# Nanobody variants against a GIY-YIG domain-containing protein

The target is a GIY-YIG domain-containing protein from Bacteria candidate phyla.

Target sequence: MPFVYILKSLKDGRYYIGSTINIQQRLKSHQDGYNHSTKRMGRLELVLYQEYDTIQKARKIEIKLKRLKRHDYIDKIVKDGHINIRP

Starting nanobody, numbered sequentially along the chain: QVQLVESGGGLVQAGGSLRLSCAVSGRTSNLLALGWFRQAPGKEREFVAGINVIYGTTYVADSAKGRFTISRDNAKNSVYLQMDSLKPEDTALYYCAAARPATTEVDTDPSRYDYWGQGTQVTVSS

Here is the predicted structure of the unmutated complex.
């Protein structure tokens, strides 16, 4: 089941944006420190996840979110609890 | 927005059973936890049971362990509280609640829940 997800560092408030077909396994990997992209971010909090029909659509959304490059844009998406950006 | 509607409350004799239902509707795809809270007259709202939407793990308050069971039917977007061996002290208004992601754990603090139902009354007579 494909998802886009957003983690927030409790250390400094930075966001990590990812996509996966197995959200349970992916979140465990982040918590256990096996993910190279997040291992130095300290303790992480899941702040949003959203299902997509295909991993290809989820990946496109992940890329678009990363391209925003603005913490405040991600803040609003997290506060809304929903990603409205099309793939 | 998420809407929660409880049902199944009523009057029951001590030792009896009730099953509460909570219909969950609206934008349900970004929830972490679904839970049951209760409030008796003159008391604060307290956690009864909860379920993590991602992992499916369940949590039951000590006062209800062994007597109450929380379950979820994803196809019906419903969460249930099976209450067995009911006692007069279980008399309360029972609320269904839902939380968006903030941690990966089910929280017993009512302030961490974003959406609430109107409640269903459970009255247990001696």
């Amino acid at each position: 089941m494909p998802f886009v997800y957003i983690l927030k560092s409790l250390k400094d408030g930075r966001y990590y944006i990812g996509s996966t077909i197995n959200i349970q396994q992916r979140l465990k990997s982040h918590q256990d420190g096996y993910n190279h992209s997040t291992k130095r971010m300290g303790r992480l909090e899941l702040v949003l996840y959203q299902e997509y029909d295909t991993i290809q659509k989820a990946r496109k959304i992940e890329i678009k979110l990363k391209r925003l490059k603005r913490h405040d844009y991600i803040d609003k998406i997290v506060k809304d609890g929903h990603i409205n950006i099309r793939p | 927005q998420v809407q929660l509607v409880e049902s199944g409350g009523g009057l029951v004799q001590a030792g009896g059973s009730l099953r509460l239902s909570c219909a969950v509707s609206g934008r349900t795809s970004n929830l972490l936890a679904l839970g049951w809270f209760r409030q008796a007259p003159g008391k604060e709202r307290e956690f009864v049971a909860g379920i993590n939407v991602i992992y499916g793990t369940t949590y039951v308050a000590d006062s209800a362990k062994g007597r109450f069971t929380i379950s979820r039917d994803n196809a019906k977007n419903s969460v249930y509280l099976q209450m067995d061996s009911l006692k007069p002290e279980d008399t309360a208004l029972y609320y269904c609640a839902a939380a968006r992601p903030a941690t990966t754990e089910v929280d017993t603090d009512p302030s961490r829940y974003d959406y609430w139902g109107q409640g269903t009354q459970v009255t247990v007579s001696s």

Every structure and binding outcome here is a computed prediction, and none has been measured.

## 1. I54->V/E105->D

The thing to know about I54->V/E105->D is that it weakens predicted binding, so the starting design remains the incumbent. I54, in CDR2, rests against target L27 and Y49 and hydrogen-bonds through its backbone to target Q24. E105, in CDR3, has no stable partner. Each swap removes just one carbon, but the variant cannot be placed reliably, leaving the cause unclear.

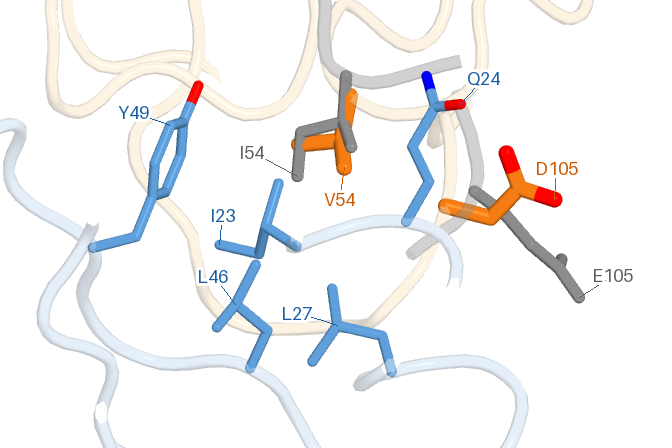
I54->V/E105->D, with old side chains in gray, new ones in orange and target residues, including Q24, L27 and Y49, in blue. Only one of the repeated predictions is pictured each time, with dashes for its possible hydrogen bonds; some don't hold up in repeat predictions, and the text doesn't count them.

## 2. R100->Y/T103->Y

Against the incumbent, R100->Y/T103->Y is predicted to be a much poorer binder. In CDR3, R100 hydrogen-bonds to the backbone of target K79, while T103 grazes target E45 and L46. No dependable pose emerges. Tyrosine may lack arginine's reach, or be too bulky at 103.

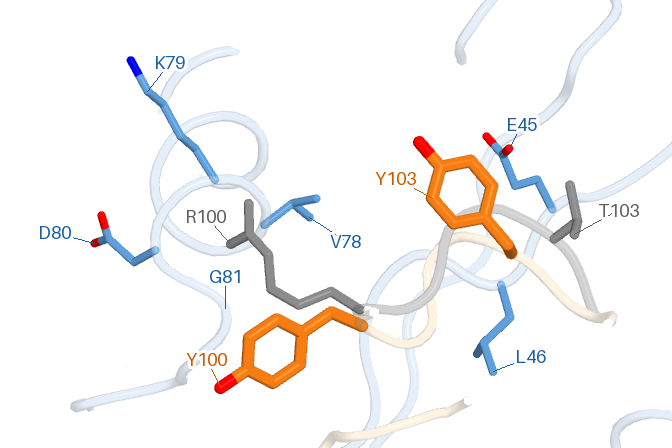
R100->Y/T103->Y laid onto the earlier pose, near target E45, L46 and K79.

## 3. I54->V/T104->E

I54->V/T104->E is expected to bind far more loosely than the incumbent. T104, in CDR3, only brushes target Q31 and L46, and the variant has no convincing pose. A carboxylate beside a leucine could be costly, though the shortening at 54 may also contribute.

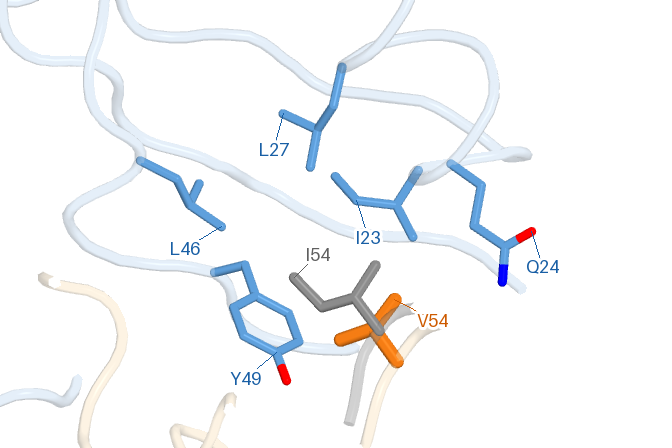
I54->V laid onto the earlier pose, near target Q24, L27 and Y49.

## 4. T58->S/P101->A/T104->Y

T58->S/P101->A/T104->Y strengthens the predicted interaction and becomes the incumbent. Position 58, in CDR2, has no lasting contact before or after. In CDR3, P101 lay against target L46, V47 and Y49, whereas A101 sits against target E45, and Y104 now leans on target Q31.

The binder also shifts. Its L32, in CDR1, takes over target L46, V47 and Y49. Its R27 leaves target H82, and its N30 gives up target L48 and a hydrogen bond to the Y49 backbone. Leucine plausibly covers that hydrophobic strand better than proline, but no single swap can take the credit.

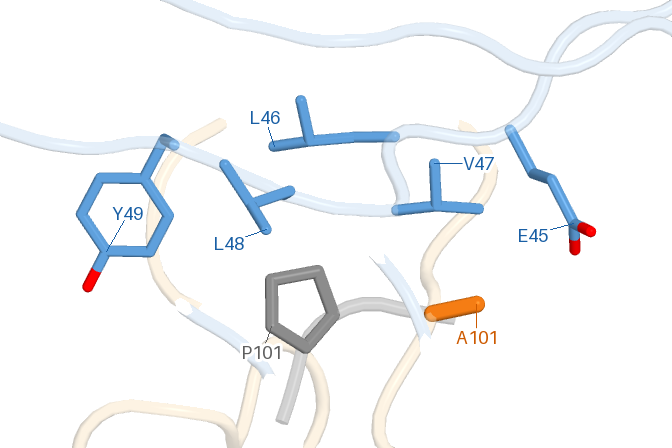
P101->A beside the target strand from E45 to Y49.

## 5. N30->L/L32->Y/R112->Y

Against the new incumbent, N30->L/L32->Y/R112->Y leaves a much poorer predicted binder, with no trustworthy pose. All three original residues touch the target: N30 lies against G81, L32 covers the hydrophobic strand, and R112, in CDR3, forms a salt bridge with E45. Tyrosine cannot replace that positive charge and may crowd the strand at 32.

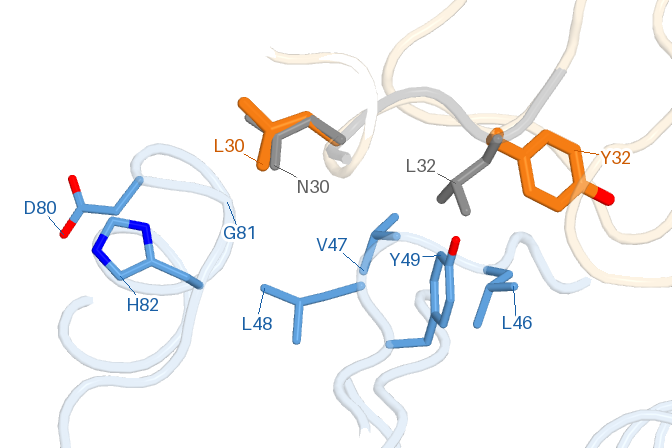
L32->Y and N30->L laid onto the earlier pose, near target L46, V47, Y49 and G81.

## 6. R100->K/T103->D/E105->D

R100->K/T103->D/E105->D is predicted to be far looser than the incumbent, and its placement is uncertain. The incumbent's R100 hydrogen-bonds to the target backbone at V78 and K79, its T103 to target R43, and its E105 to target Q31. Lysine keeps the charge but lacks the forked guanidinium group that can span neighbouring carbonyls. T103 also touches target E45, which might repel an aspartate.

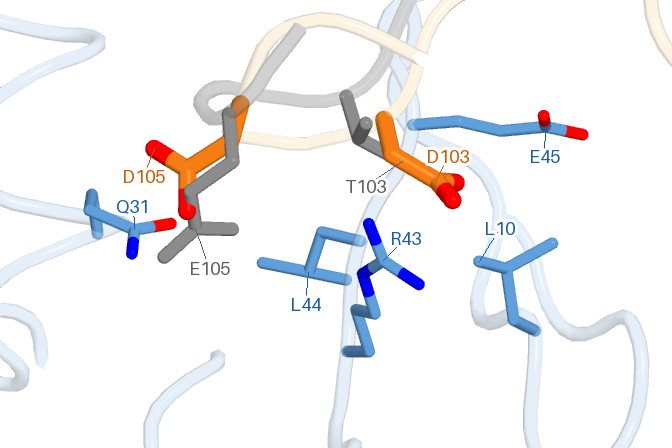
T103->D and E105->D laid onto the earlier pose, near target Q31, R43 and E45.

## 7. Y55->E

Y55->E weakens the modelled interaction and is dropped. The Y55 ring, in CDR2, lies against target L27 and L46, while E55 offers only a backbone hydrogen bond to target Q24. Next door, I54 loses its own bond to Q24 and its contacts with target I23 and L46. Binder V53 picks up target Y49, apparently too little compensation. The leucine surface seems to need hydrophobic cover that glutamate cannot supply.

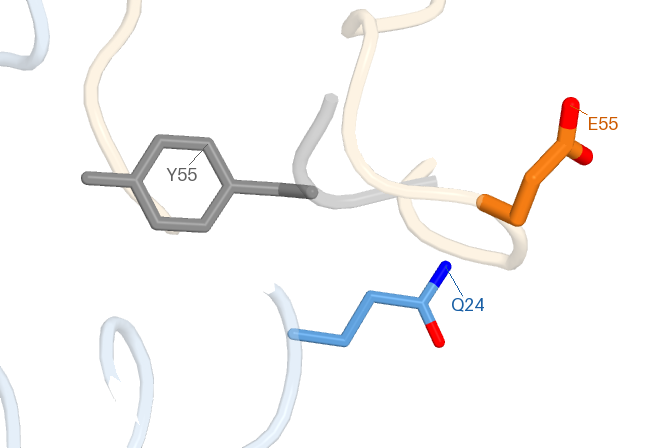
Y55->E near target Q24, with the old binder laid onto the new pose.

## 8. I54->V

Against the incumbent, I54->V alone gives a better predicted binder and is carried forward. Valine keeps isoleucine's contacts with target I23, L46 and Y49, along with the backbone hydrogen bond to Q24. The contacts therefore do not explain the gain, though the smaller side chain may fit more comfortably. This swap appeared in two losing variants, but with other swaps and before the pose shifted.

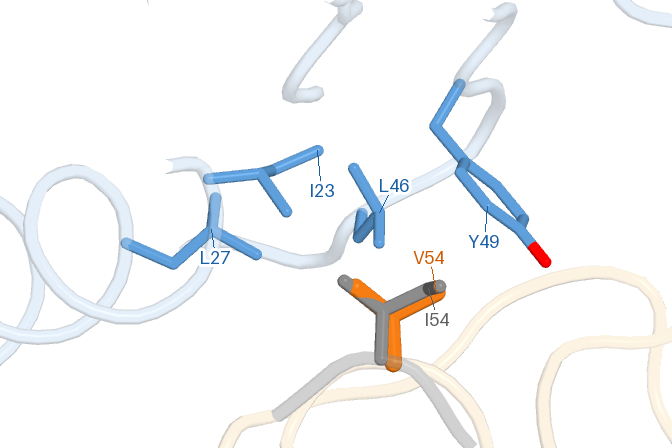
I54->V among target I23, L27, L46 and Y49.

## 9. L32->M/A101->T

L32->M/A101->T is predicted to bind more loosely than the incumbent, which stays. M32 keeps the leucine's partners and adds target L48. T101 still touches target E45, now with a hydrogen bond, and also reaches V47. These extra contacts do not account for the loss. Methionine's flexibility or threonine's added bulk might cost more than they return.

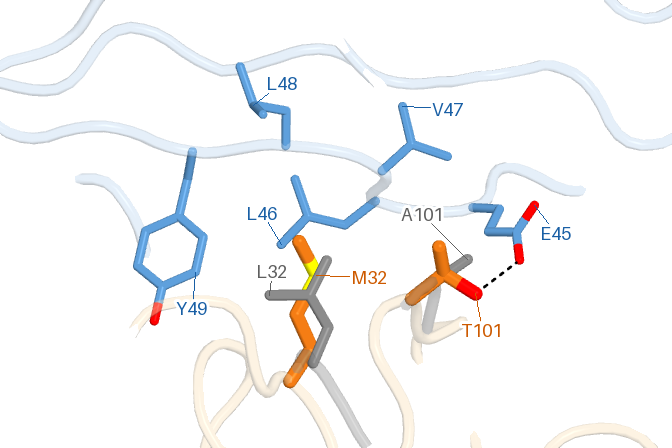
L32->M/A101->T along target E45, L46, V47, L48 and Y49.

## 10. L32->Y/Y55->K

The thing to know about L32->Y/Y55->K is that predicted binding falls sharply, leaving no credible pose. Both original residues cover target L46, with L32 extending to V47 and Y49, and Y55 to L27. A bulkier ring at one position and a charge at the other could each disturb this hydrophobic patch.

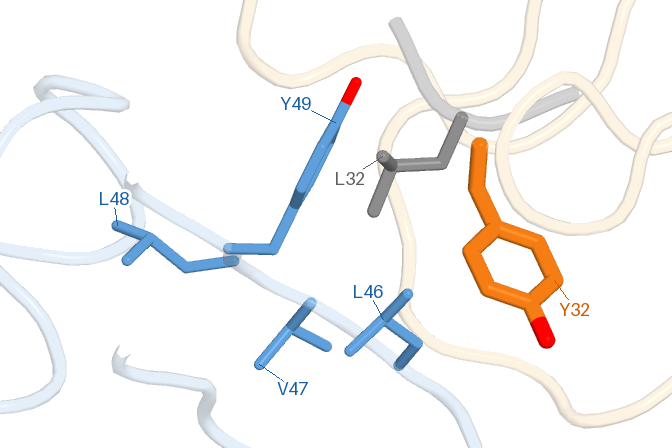
L32->Y laid onto the earlier pose, near target L46, V47 and Y49.

## 11. S29->P/L32->W

Against the incumbent, S29->P/L32->W is expected to bind much more poorly. S29, in CDR1, only skims target Y49, but proline would constrain the loop, and tryptophan needs far more room than L32. The variant finds no reliable pose. Each aromatic residue tried at 32 has accompanied a large loss, suggesting limited space, although none was tried alone.

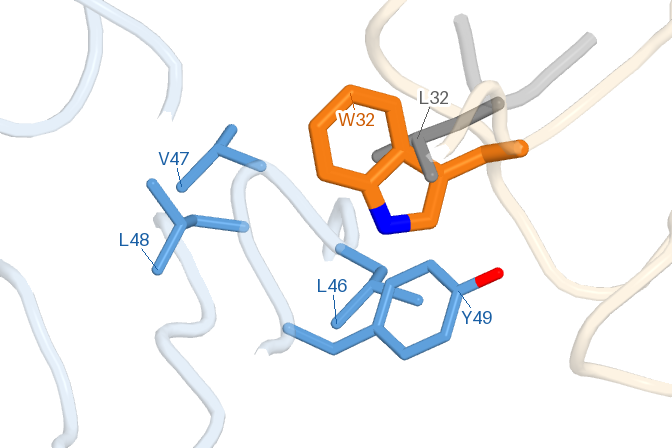
L32->W beside target L46, V47, L48 and Y49.

## 12. Y55->F

Y55->F is modelled as a looser binder than the incumbent and is set aside. The ring keeps target L27 but trades L46 for Q24. Only a hydroxyl has gone, so aromatic character is evidently not enough. Tyrosine shows no hydrogen bond here, and its advantage may lie in reaching L46.

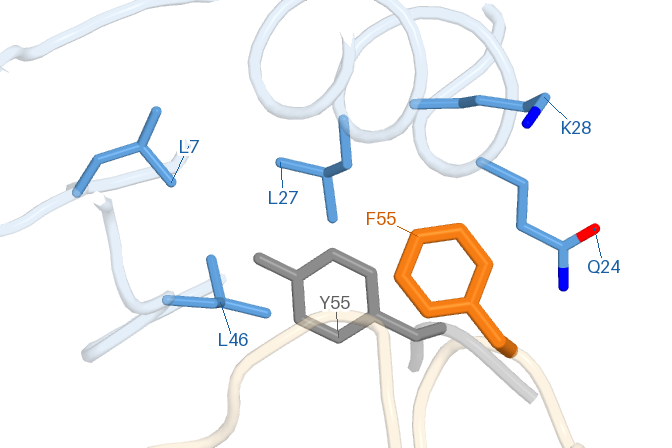
Y55->F near target Q24, L27 and L46.

## 13. N52->A/E105->D

N52->A/E105->D strengthens predicted binding and takes over as the incumbent. Position 52, in CDR2, has no consistent target contact with either residue. E105 has none at this stage either, and D105 just brushes target Q31 and R43. Aspartate might benefit from that arginine's charge, or alanine might help shape CDR2, but such faint contacts settle nothing.

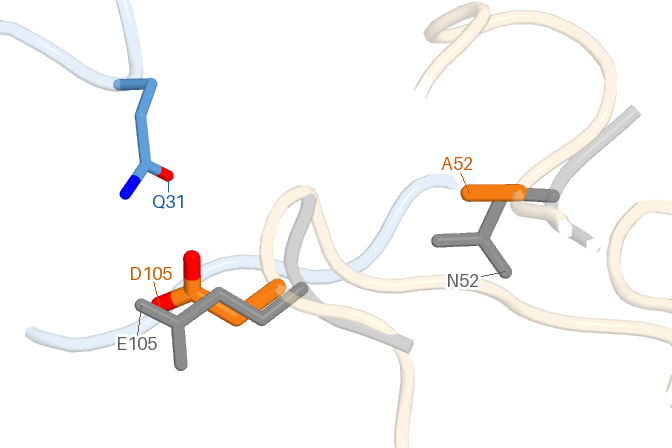
E105->D and N52->A, with target Q31.

## 14. A101->L/D105->V

Against the incumbent, A101->L/D105->V makes a far poorer predicted binder that cannot be positioned with confidence. A101 sits against target E45, where leucine may be too large and too nonpolar. Valine also removes the negative charge near target R43 and Q31, so either swap could be responsible.

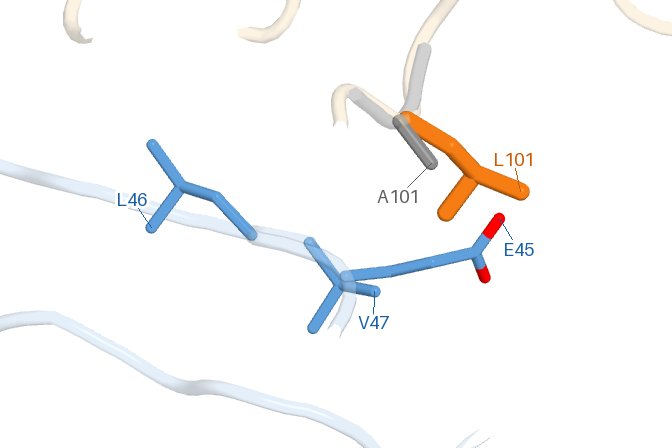
A101->L beside target E45, L46 and V47.

## 15. R27->K/A101->N

R27->K/A101->N is expected to bind more loosely, and the incumbent holds. R27, in CDR1, hydrogen-bonds to the backbone of target D80, which K27 only grazes. N101 keeps target E45 and adds V47, as threonine did. The lost hydrogen bond is a plausible cause, as is enlarging a position that may suit alanine best.

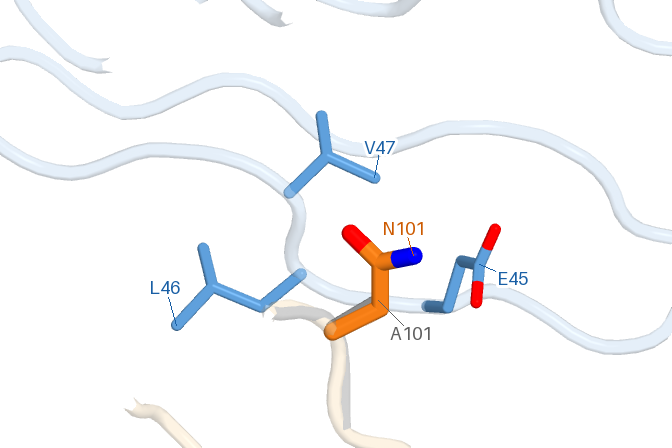
A101->N beside target E45, L46 and V47.

## 16. Y55->M/D105->Y

Y55->M/D105->Y greatly weakens the modelled interaction and is dropped. Like phenylalanine, M55 touches target Q24 and L27 but lets go of L46. Y105 gains a hydrogen bond to target Q31 while giving up the charge near R43. Losing L46 again accompanies a poorer result, though the swap at 105 may share the blame.

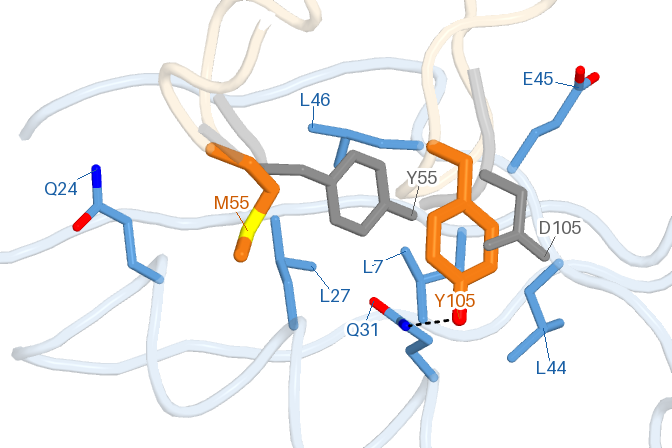
Y55->M/D105->Y near target Q24, L27, Q31 and L46.

## 17. L31->I/Y55->W

Against the incumbent, L31->I/Y55->W is predicted to be a better binder and is kept. Position 31, in CDR1, has no persistent target contact as either leucine or isoleucine. W55 retains both target L27 and L46, which its broader ring may cover more fully. That makes tryptophan the likelier contributor, but an indirect effect of I31 remains possible.

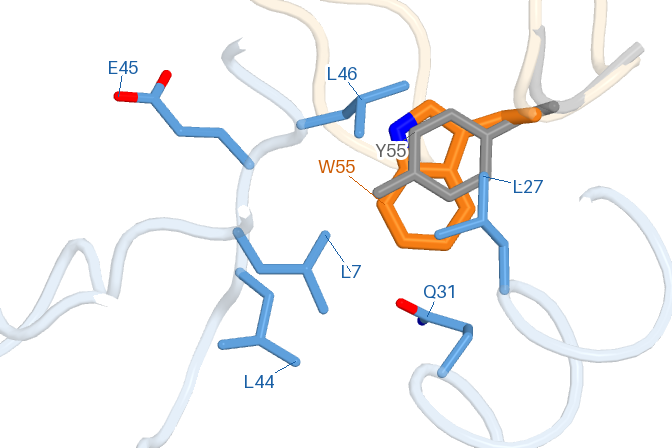
Y55->W near target L27 and L46.

## What this target wants from a binder

The best design overall is variant 17, with a confidently modelled interface and much stronger predicted binding than the start. It carries L31->I/N52->A/I54->V/Y55->W/T58->S/P101->A/T104->Y/E105->D.

Final sequence: QVQLVESGGGLVQAGGSLRLSCAVSGRTSNILALGWFRQAPGKEREFVAGIAVVWGTSYVADSAKGRFTISRDNAKNSVYLQMDSLKPEDTALYYCAAARAATYDVDTDPSRYDYWGQGTQVTVSS

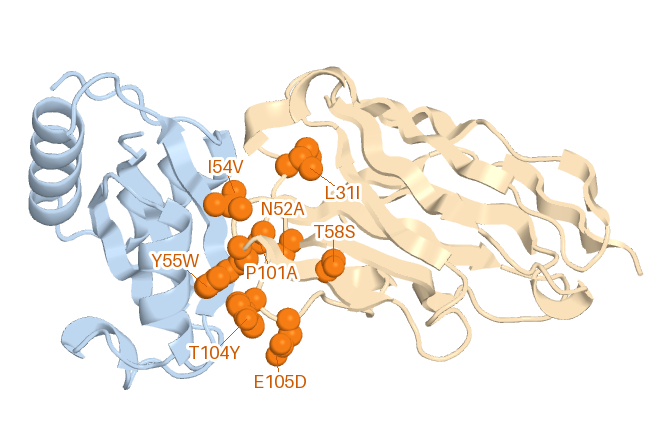
The whole final complex, with the target in pale blue, the binder in pale orange and side chains that differ from the start as orange spheres.

The predictions favor well-fitted hydrophobic cover for the target's I23, L27, L46, V47 and Y49. On the binder, that means leucine at 32, valine at 54 with its backbone bonded to target Q24, and tryptophan or tyrosine at 55, spanning target L27 and L46.

Around that patch, they favor keeping the binder's arginines: R27 for the target's D80 backbone, R100 for its V78 and K79 backbone, and R112 for the salt bridge with its E45. Binder N30 rests on target G81. CDR3 fares best with a small A101 against target E45, the A102 backbone bonded to that of target L46, T103 hydrogen-bonded to target R43, and Y104 against target Q31.

The clearest things to avoid at binder position 55 are glutamate and phenylalanine, both of which lose target L46. The predictions also disfavor aromatics at 32, residues larger than alanine at 101, replacing T103, and lysine in place of R27 or R100, although those lessons come from combined swaps and are less certain.